Changes to a minibinder against an acyl-CoA thioesterase

The surface covered by this 74-residue minibinder is the edge and adjoining face of a β-sheet in an acyl-CoA thioesterase from Microbacteriaceae. Small side chains line much of that face, with lysines, arginines and glutamates around them.

Target sequence: MYVTQIEPRISETDVVGHINNTVPPVWFEAGRNELFRVFMSDGTLDDWPMIVKAYSVVFERELRYGSVASVECGVERIGTTSVTLDERILQDGEICVTGKTTYVHVGPDGRPAPVPAEIRAELERHLPAEEKR

Starting binder sequence: GPQYSIVFQFDPDESTEEVEKFLKDADKEMEAAEKNGDDDIKEVIEKIFSQFEDLMDKLDERLEEEEEEEEEEN

Folding the sequences together gives this model.
């Protein structure tokens, strides 16, 4: 699981000092960066193009300006052509936003293609410990 | 209840009876949860997303079968 610390910016707030609901998806994207760097052989994603196939976001608690947000990105499930991420945003130890994101690997013909063996092996290292057993 | 978003992105080439049924059923489940003011909307979303993952497995199996048939014909 990868953890990214984000300092909220004043421009991301609404009139009452809460973070706008349009912001957490962008923070989730920032949280994925360390995971994606593992898969970039030349510092690009050209060899492993992926698209967002599905996502969900649930806003459980308000996010606030003035406290650091912790963005957690974990691997939940690895399918034949897809990877599902389990993502959370916490402030002060409280879960504020939860989400899931499924990426599909796309082959040269634009159709889903199997997750390459080296990538699958690396993703498996990030699965929850109980699933590794 | 809590604010949420759930999005599925299927291309027209992927539009099968199973995909259309999944999307229609998911819409109905979300509408029912919203109308009932259901405190478990997060659980409904997790259920729908789990059903999506099962659908992906079925679609992947069909792609493998189609590729095997094409190779046998060639």
């Amino acid at each position: 699981m990868y953890v990214t610390q984000i300092e909220p910016r004043i421009s991301e707030t609404d009139v009452v000092g809460h973070i706008n609901n349009t912001v957490p998806p962008v923070w989730f994207e920032a949280g994925r960066n360390e995971l994606f760097r593992v898969f970039m052989s030349d510092g690009t994603l050209d060899d492993w193009p992926m698209i967002v196939k599905a996502y969900s976001v649930v806003f459980e608690r308000e996010l606030r300006y003035g406290s650091v947000a912790s963005v957690e990105c974990g691997v939940e499930r690895i399918g034949t052509t897809s990877v599902t991420l389990d993502e959370r945003i916490l402030q002060d130890g409280e879960i504020c936003v939860t989400g899931k994101t499924t990426y599909v690997h796309v082959g040269p013909d634009g159709r889903p293609a199997p997750v390459p063996a080296e990538i699958r092996a690396e993703l498996e290292r990030h699965l929850p410990a109980e699933e590794k057993r | 209840g809590p604010q949420y978003s759930i999005v599925f992105q299927f291309d027209p080439d992927e539009s099968t009876e199973e995909v259309e049924k999944f999307l229609k059923d998911a819409d109905k489940e979300m509408e029912a949860a919203e109308k009932n003011g259901d405190d478990d909307i997060k659980e409904v979303i997790e259920k729908i997303f789990s059903q999506f993952e099962d659908l992906m497995d079925k679609l992947d199996e069909r792609l493998e079968e189609e590729e095997e048939e094409e190779e046998e014909e060639n």

In the starting model, the binder's first strand paired with the target's edge strand from Lys53 to Phe59. Its second helix lay across the sheet and reached the target loops carrying Thr80, Thr81, Arg111 and Pro112. All structures and outcomes here are computed predictions, untested by experiment. Each candidate was made from, and compared with, the best design up to that point, called the parent sequence.

1. Grafting S5E/F49W onto the starting sequence improved its predicted grip on the target. On the binder's strand, Glu5 kept the backbone pairing with target Val57 and added a hydrogen bond and packing with Tyr55. On the helix, Trp49 covered target Ala54, Tyr55, Ser56 and Lys100 as phenylalanine had, but also reached Thr102 and hydrogen-bonded to Ser56, while binder Glu53 lost its bond to target Thr84. A larger ring with a hydrogen-bond donor plausibly suits this hydroxyl-rich patch, although neither change was tried alone. Both were carried forward.

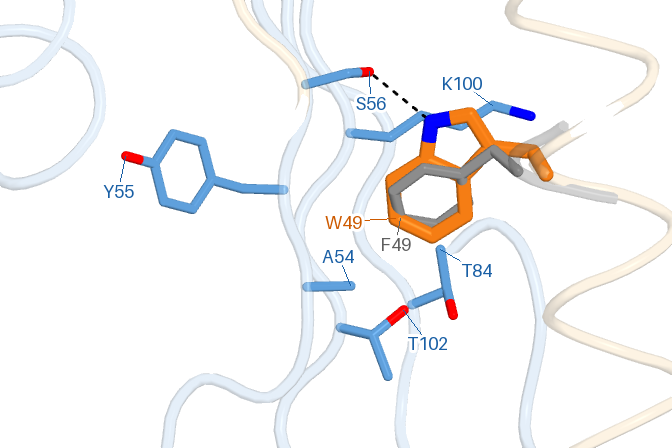
The F49W change, with the old side chain in gray, the new one in orange, and target Ala54, Tyr55, Ser56, Thr84, Lys100 and Thr102 in blue. Here and below, any dashes link polar atoms that lie close in one sampled model; the text follows the consensus of the predictions, so the two can differ.

2. Benchmarked against the parent sequence, the F52Y variant ranked about equally for predicted binding. The ring, on the binder's helix, stayed against target Ala54 and Thr102 but left Lys53. That lysine also lost its contact with binder Phe10 and gained a salt bridge to binder Asp11, so gains and losses may have balanced. Phenylalanine was retained.

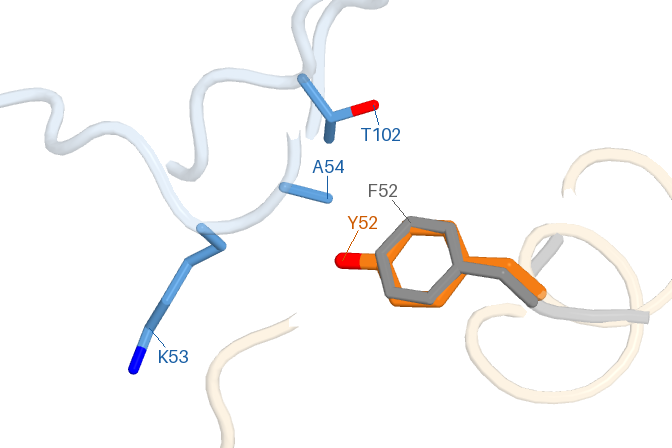
The F52Y change beside target Lys53, Ala54 and Thr102.

3. The E5M/W49Y changes spared predicted affinity, without improving it. Binder Met5 gave up the hydrogen bond to target Tyr55 for broader nonpolar contact with Pro25, Tyr55, Val57 and Phe59. Binder Tyr49 covered much the same patch as tryptophan, with hydrogen bonds to target Thr102 and the Ala54 backbone replacing the one to Ser56. Another polar aromatic thus seemed acceptable there, though the two changes could have offset each other. Neither was kept.

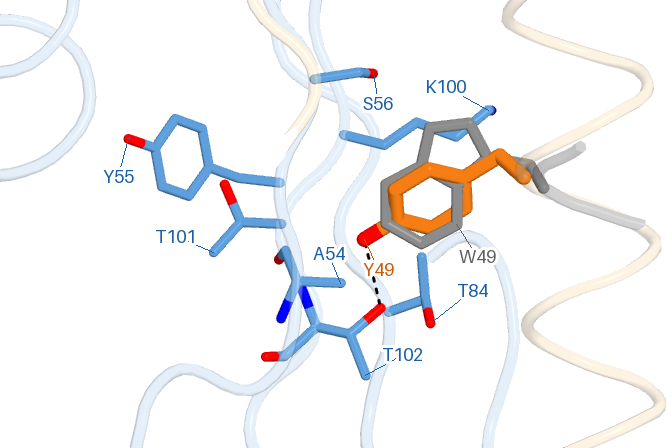
The W49Y change with surrounding target residues, including Ala54, Ser56, Lys100 and Thr102.

4. Introducing L63Y into the parent sequence loosened its modelled grip. Leu63, far along the binder's helix, had only grazed target Arg111 and Pro112, whereas tyrosine rested against the proline. Elsewhere, binder Trp49 picked up target Thr84 but lost its Ser56 hydrogen bond and Thr102 contact. The bulkier residue may have altered the seating of the helix, and leucine stayed.

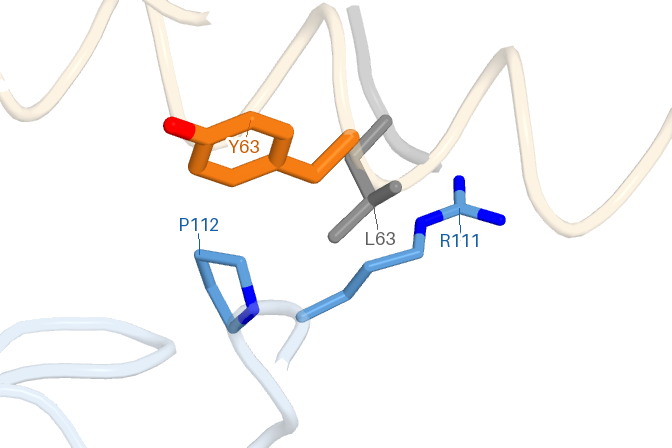
The L63Y change near target Arg111 and Pro112.

5. Compared with the parent sequence, the F10Y variant ranked about the same for computed binding. Either ring, in the loop after the binder's strand, lay against target Lys53. The added hydroxyl found no new partner on the target, and the change was not adopted.

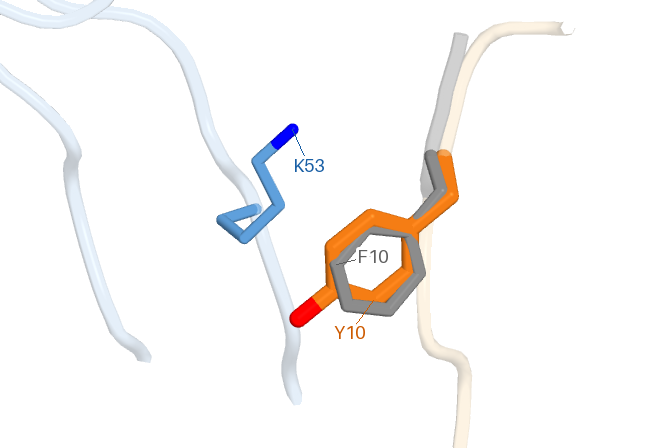
The F10Y change next to target Lys53.

6. The D60K change severely compromised predicted affinity. Asp60 on the binder's helix had nestled against target Thr80 and Thr81 and hydrogen-bonded to the latter, but lysine hardly met either. A short hydrogen-bond acceptor probably fits this loop much better than a long cation. Binder Trp49 also lost its Ser56 bond and Thr102 contact on the target, and a new salt bridge from binder Glu67 to target Arg111 did not compensate. The candidate was dropped.

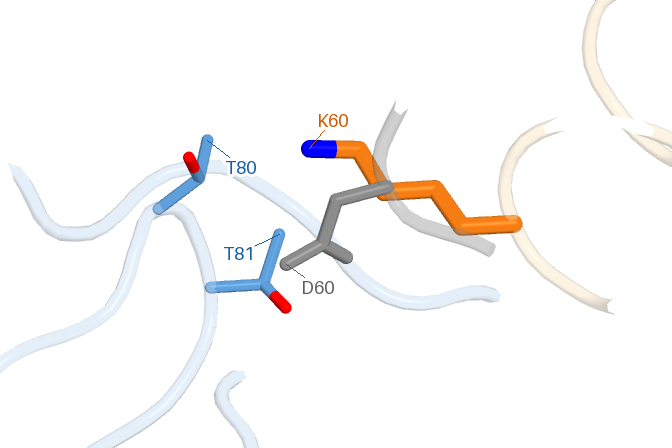
The D60K change at target Thr80 and Thr81.

7. Grafting F8Y/K42I onto the parent sequence weakened its predicted hold. Tyr8 on the binder's strand touched target Ala54 as phenylalanine had. On the helix, Ile42 still met target Glu60, but without the lysine's salt bridge or its contact with target Val58, and binder Trp49 changed partners as in candidate 4. The missing charge pair is a reasonable suspect, but its effect could not be separated from that of the tyrosine. Both changes were discarded.

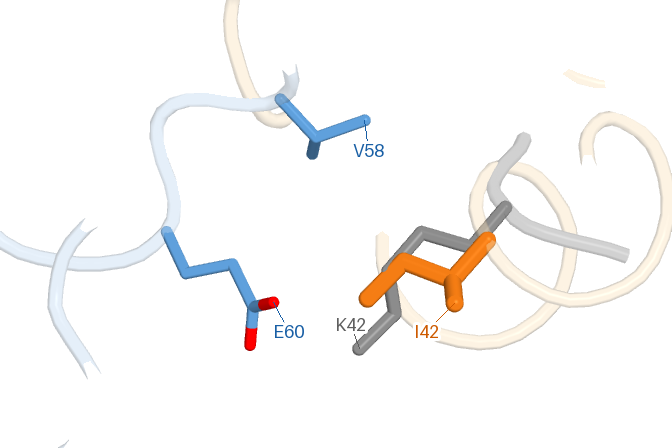
The K42I change beside target Val58 and Glu60.

8. Set against the parent sequence, the E5K variant ranked about level for predicted binding. Binder Lys5 lost the hydrogen bond to target Tyr55 but still leaned on that residue and kept the backbone pairing with Val57. Tolerance of a charge reversal suggested that neither the glutamate's charge nor its side-chain hydrogen bond mattered much. The parent sequence stood.

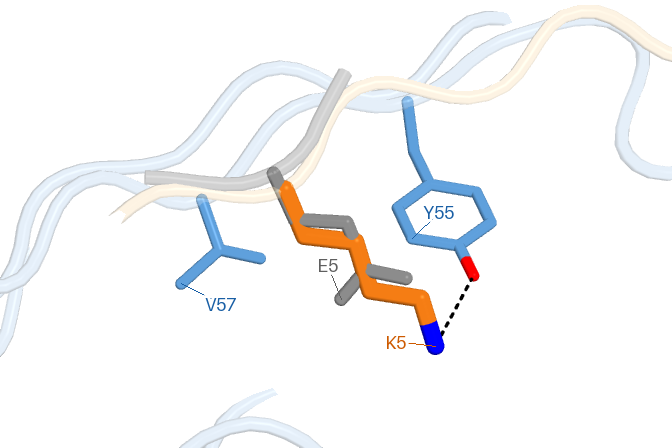
The E5K change with target Tyr55 and Val57.

9. The Q3R/I6L changes left computed affinity essentially intact. Near the binder's amino terminus, Arg3 exchanged a hydrogen bond to target Asn21 for a salt bridge with Glu62, while holding on to Phe59. Leu6 on the binder's strand met target Ser56 as isoleucine had. Binder Glu5, however, lost its contacts with target Tyr55, and binder Trp49 its bond to target Ser56. The new bridge may have offset these losses, or they may have been minor. Neither change was taken up.

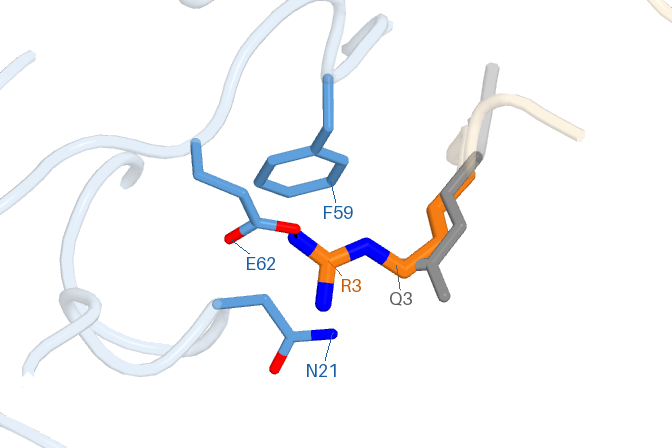
The Q3R change among target Asn21, Phe59 and Glu62.

10. Placing D60N in the parent sequence loosened its predicted grip. Binder Asn60 preserved the hydrogen bond to target Thr81 but lost the close fit against Thr80 and Thr81. The penalty was smaller than with lysine, yet even this similarly sized amide fell short, implying that the loop prefers the carboxylate itself. Aspartate remained.

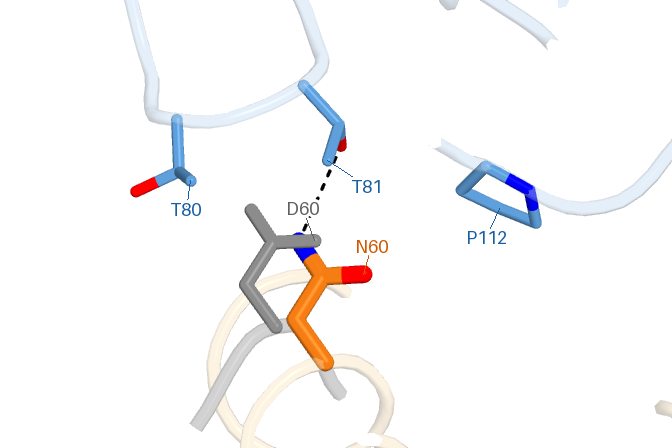
The D60N change near target Thr80, Thr81 and Pro112.

11. Benchmarked against the parent sequence, the P2A/F52S variant ranked far lower for predicted binding. At the binder's tip, Ala2 lost the proline's contact with target Val58 and only brushed Phe59. On the helix, Ser52 made no lasting contact where phenylalanine had covered target Lys53, Ala54 and Thr102. Binder Gln9 and Trp49 also lost hydrogen bonding. Removing a central ring probably left a costly gap, though the proline's share was unresolved. The pair was rejected.

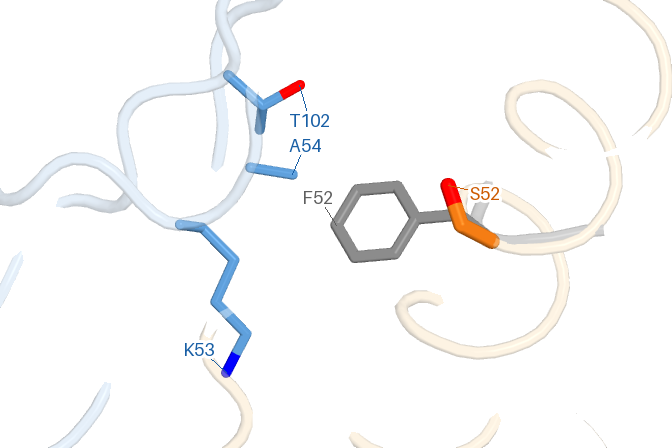
The F52S change with target Lys53, Ala54 and Thr102.

12. The I6L/E14Y changes compromised modelled affinity. Binder Leu6 again touched target Ser56, and binder Glu5 again parted from target Tyr55. In the loop after the binder's strand, Glu14 had formed a salt bridge with target Lys53, whereas tyrosine found no stable partner. Since I6L had been tolerated in candidate 9, albeit with a different companion, the lost bridge was the likelier cause. Neither change was kept.

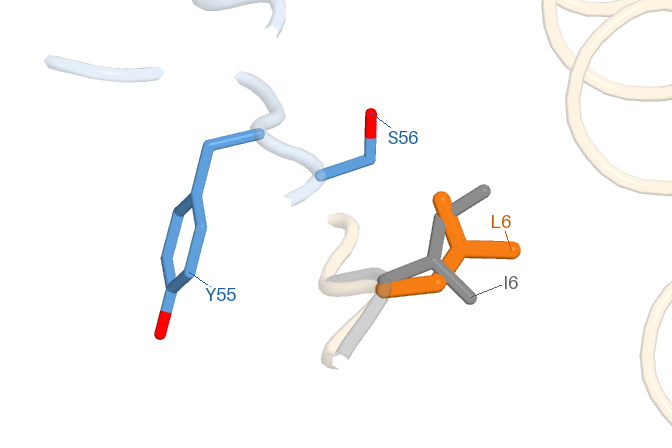
The I6L change beside target Tyr55 and Ser56.

13. Grafting E14L alone onto the parent sequence greatly loosened its predicted grip. Leucine could not replace the salt bridge between binder Glu14 and target Lys53, and the binder could no longer be placed reliably, leaving no new contacts to interpret. Together with the previous candidate, this argued for an acid at this position, though it did not explain why leucine fared worse than the design with tyrosine. Glutamate stayed.

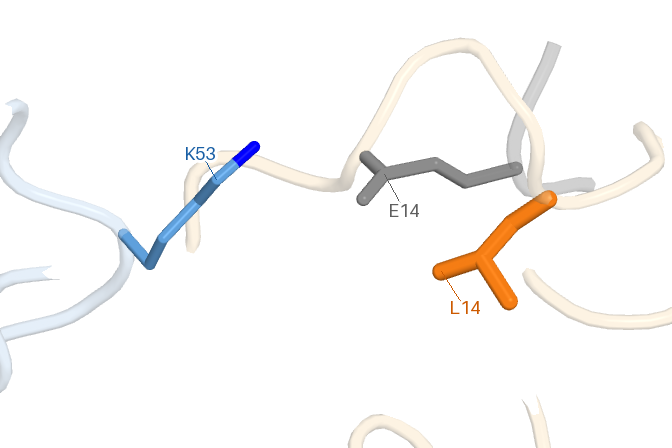
The E14L change and target Lys53.

14. Relative to the parent sequence, the V7A/W49Q variant ranked much lower for computed binding. Binder Val7 had both paired with the backbone of target Tyr55 and rested against that residue, which alanine scarcely reached. Binder Gln49 kept a hydrogen bond to target Ser56 but none of the tryptophan's broad packing. The binder shifted on the target, and its Gln3 and Glu5 lost contacts too. The Ser56 bond evidently could not hold the arrangement with both nonpolar side chains replaced, although either loss might have dominated. The candidate was set aside.

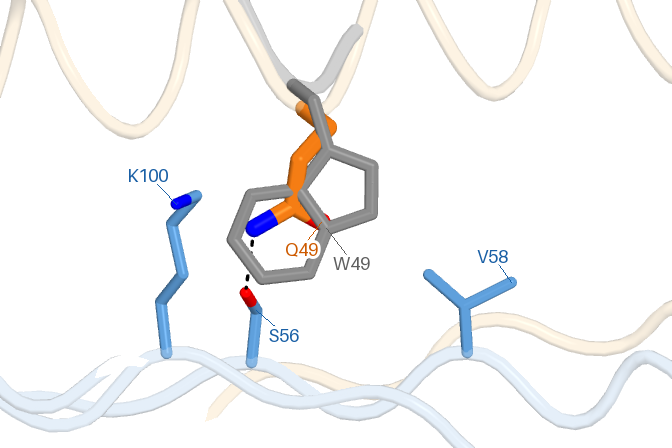
The W49Q change with target Ser56, Val58 and Lys100, the old binder superimposed on the new pose.

15. The Q3L change made little difference to predicted affinity. Binder Leu3 kept the backbone hydrogen bond with target Phe59, while losing the packing there and the bond to target Asn21. As with arginine earlier, the main chain seemed to matter more than the side chain. Glutamine was left in place.

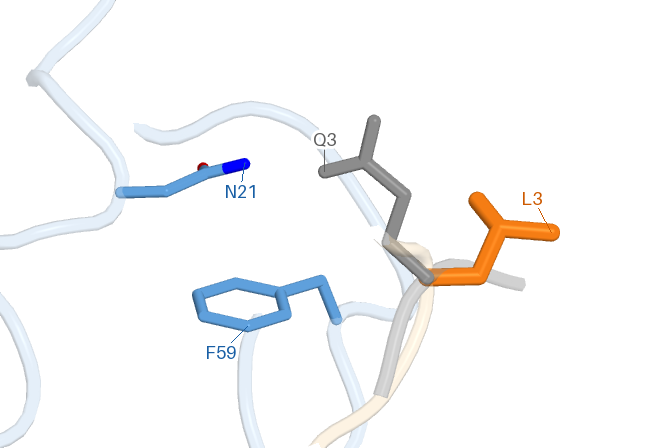
The Q3L change near target Asn21 and Phe59.

16. Adding E5T to the parent sequence left its modelled grip about unchanged. Threonine, generally comfortable in a strand, maintained the pairing with target Val57 and lay against Tyr55 without hydrogen-bonding to it. It was not adopted. This further sign of tolerance at binder position 5 pointed indirectly to F49W as the larger contributor in candidate 1.

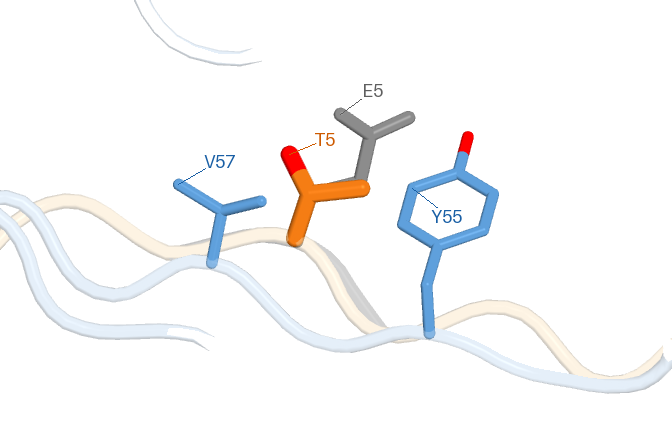
The E5T change beside target Tyr55 and Val57.

17. Benchmarked against the parent sequence, the E53F variant ranked higher for predicted binding. Glu53 on the binder's helix had made a salt bridge with target Arg77, but also sat near the like charge of target Glu76. Phenylalanine gave up the bridge and settled against target Arg77 and Thr84. Added packing and relief of that repulsion probably outweighed the loss, even though binder Glu46 now approached target Glu76. The change joined the parent sequence.

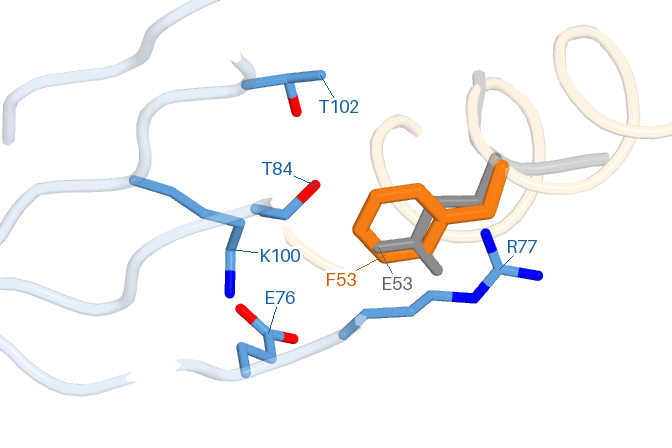
The E53F change among target Glu76, Arg77, Thr84, Lys100 and Thr102.

18. The Q9D/E66Y changes spared predicted affinity but brought no gain. Asp9 on the binder's strand preserved the backbone-mediated bonds to target Lys53. Tyr66, near the end of the helix, lost the salt bridge to target Arg111 and made no persistent contact, while binder Pro2 and Leu63 slipped off target Val58 and Pro112, respectively. These peripheral contacts appeared dispensable, unless the new acid near the target's lysine compensated. Neither change was retained.

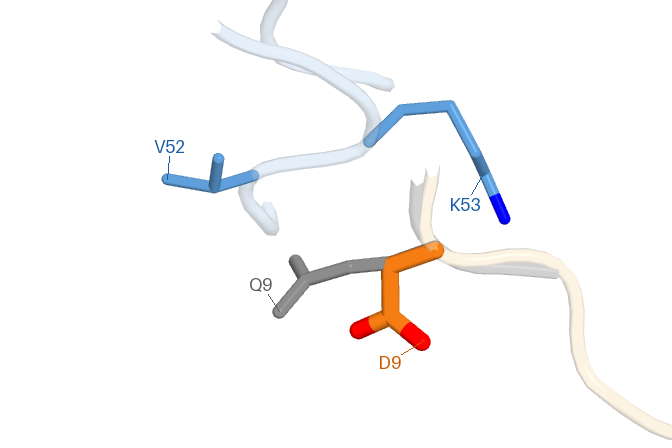
The Q9D change with target Val52 and Lys53.

The best design overall was candidate 17, carrying S5E/F49W/E53F. It ranked above the starting design for predicted binding, and its interface was modelled with confidence.

Final binder sequence: GPQYEIVFQFDPDESTEEVEKFLKDADKEMEAAEKNGDDDIKEVIEKIWSQFFDLMDKLDERLEEEEEEEEEEN

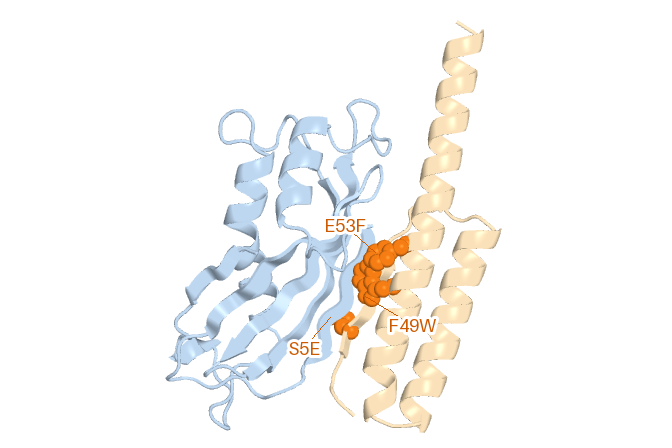
The whole final complex, with the target in pale blue, the binder in pale orange and the side chains changed by S5E/F49W/E53F as orange spheres.

For this target, the predictions favored a binder strand paired along the sheet edge from Lys53 to Phe59, with a helix laying aromatic rings across the neighboring face. On the binder, that meant tryptophan or perhaps tyrosine at 49, phenylalanine or tyrosine at 52, and phenylalanine in preference to glutamate at 53. Around those rings, they favored binder Glu14 opposite target Lys53, binder Asp60 against target Thr80 and Thr81, and, less certainly, binder Lys42 opposite target Glu60. Binder positions 3 and 5 accepted varied side chains with the backbone pairing intact, and 9, 10 and 66 tolerated the replacements tried. The models argued against replacing the acids at binder positions 14 and 60 or putting a bulky tyrosine at 63. On the evidence of paired changes only, they also disfavored exchanging the rings at 49 and 52 for smaller polar residues or trimming binder Val7.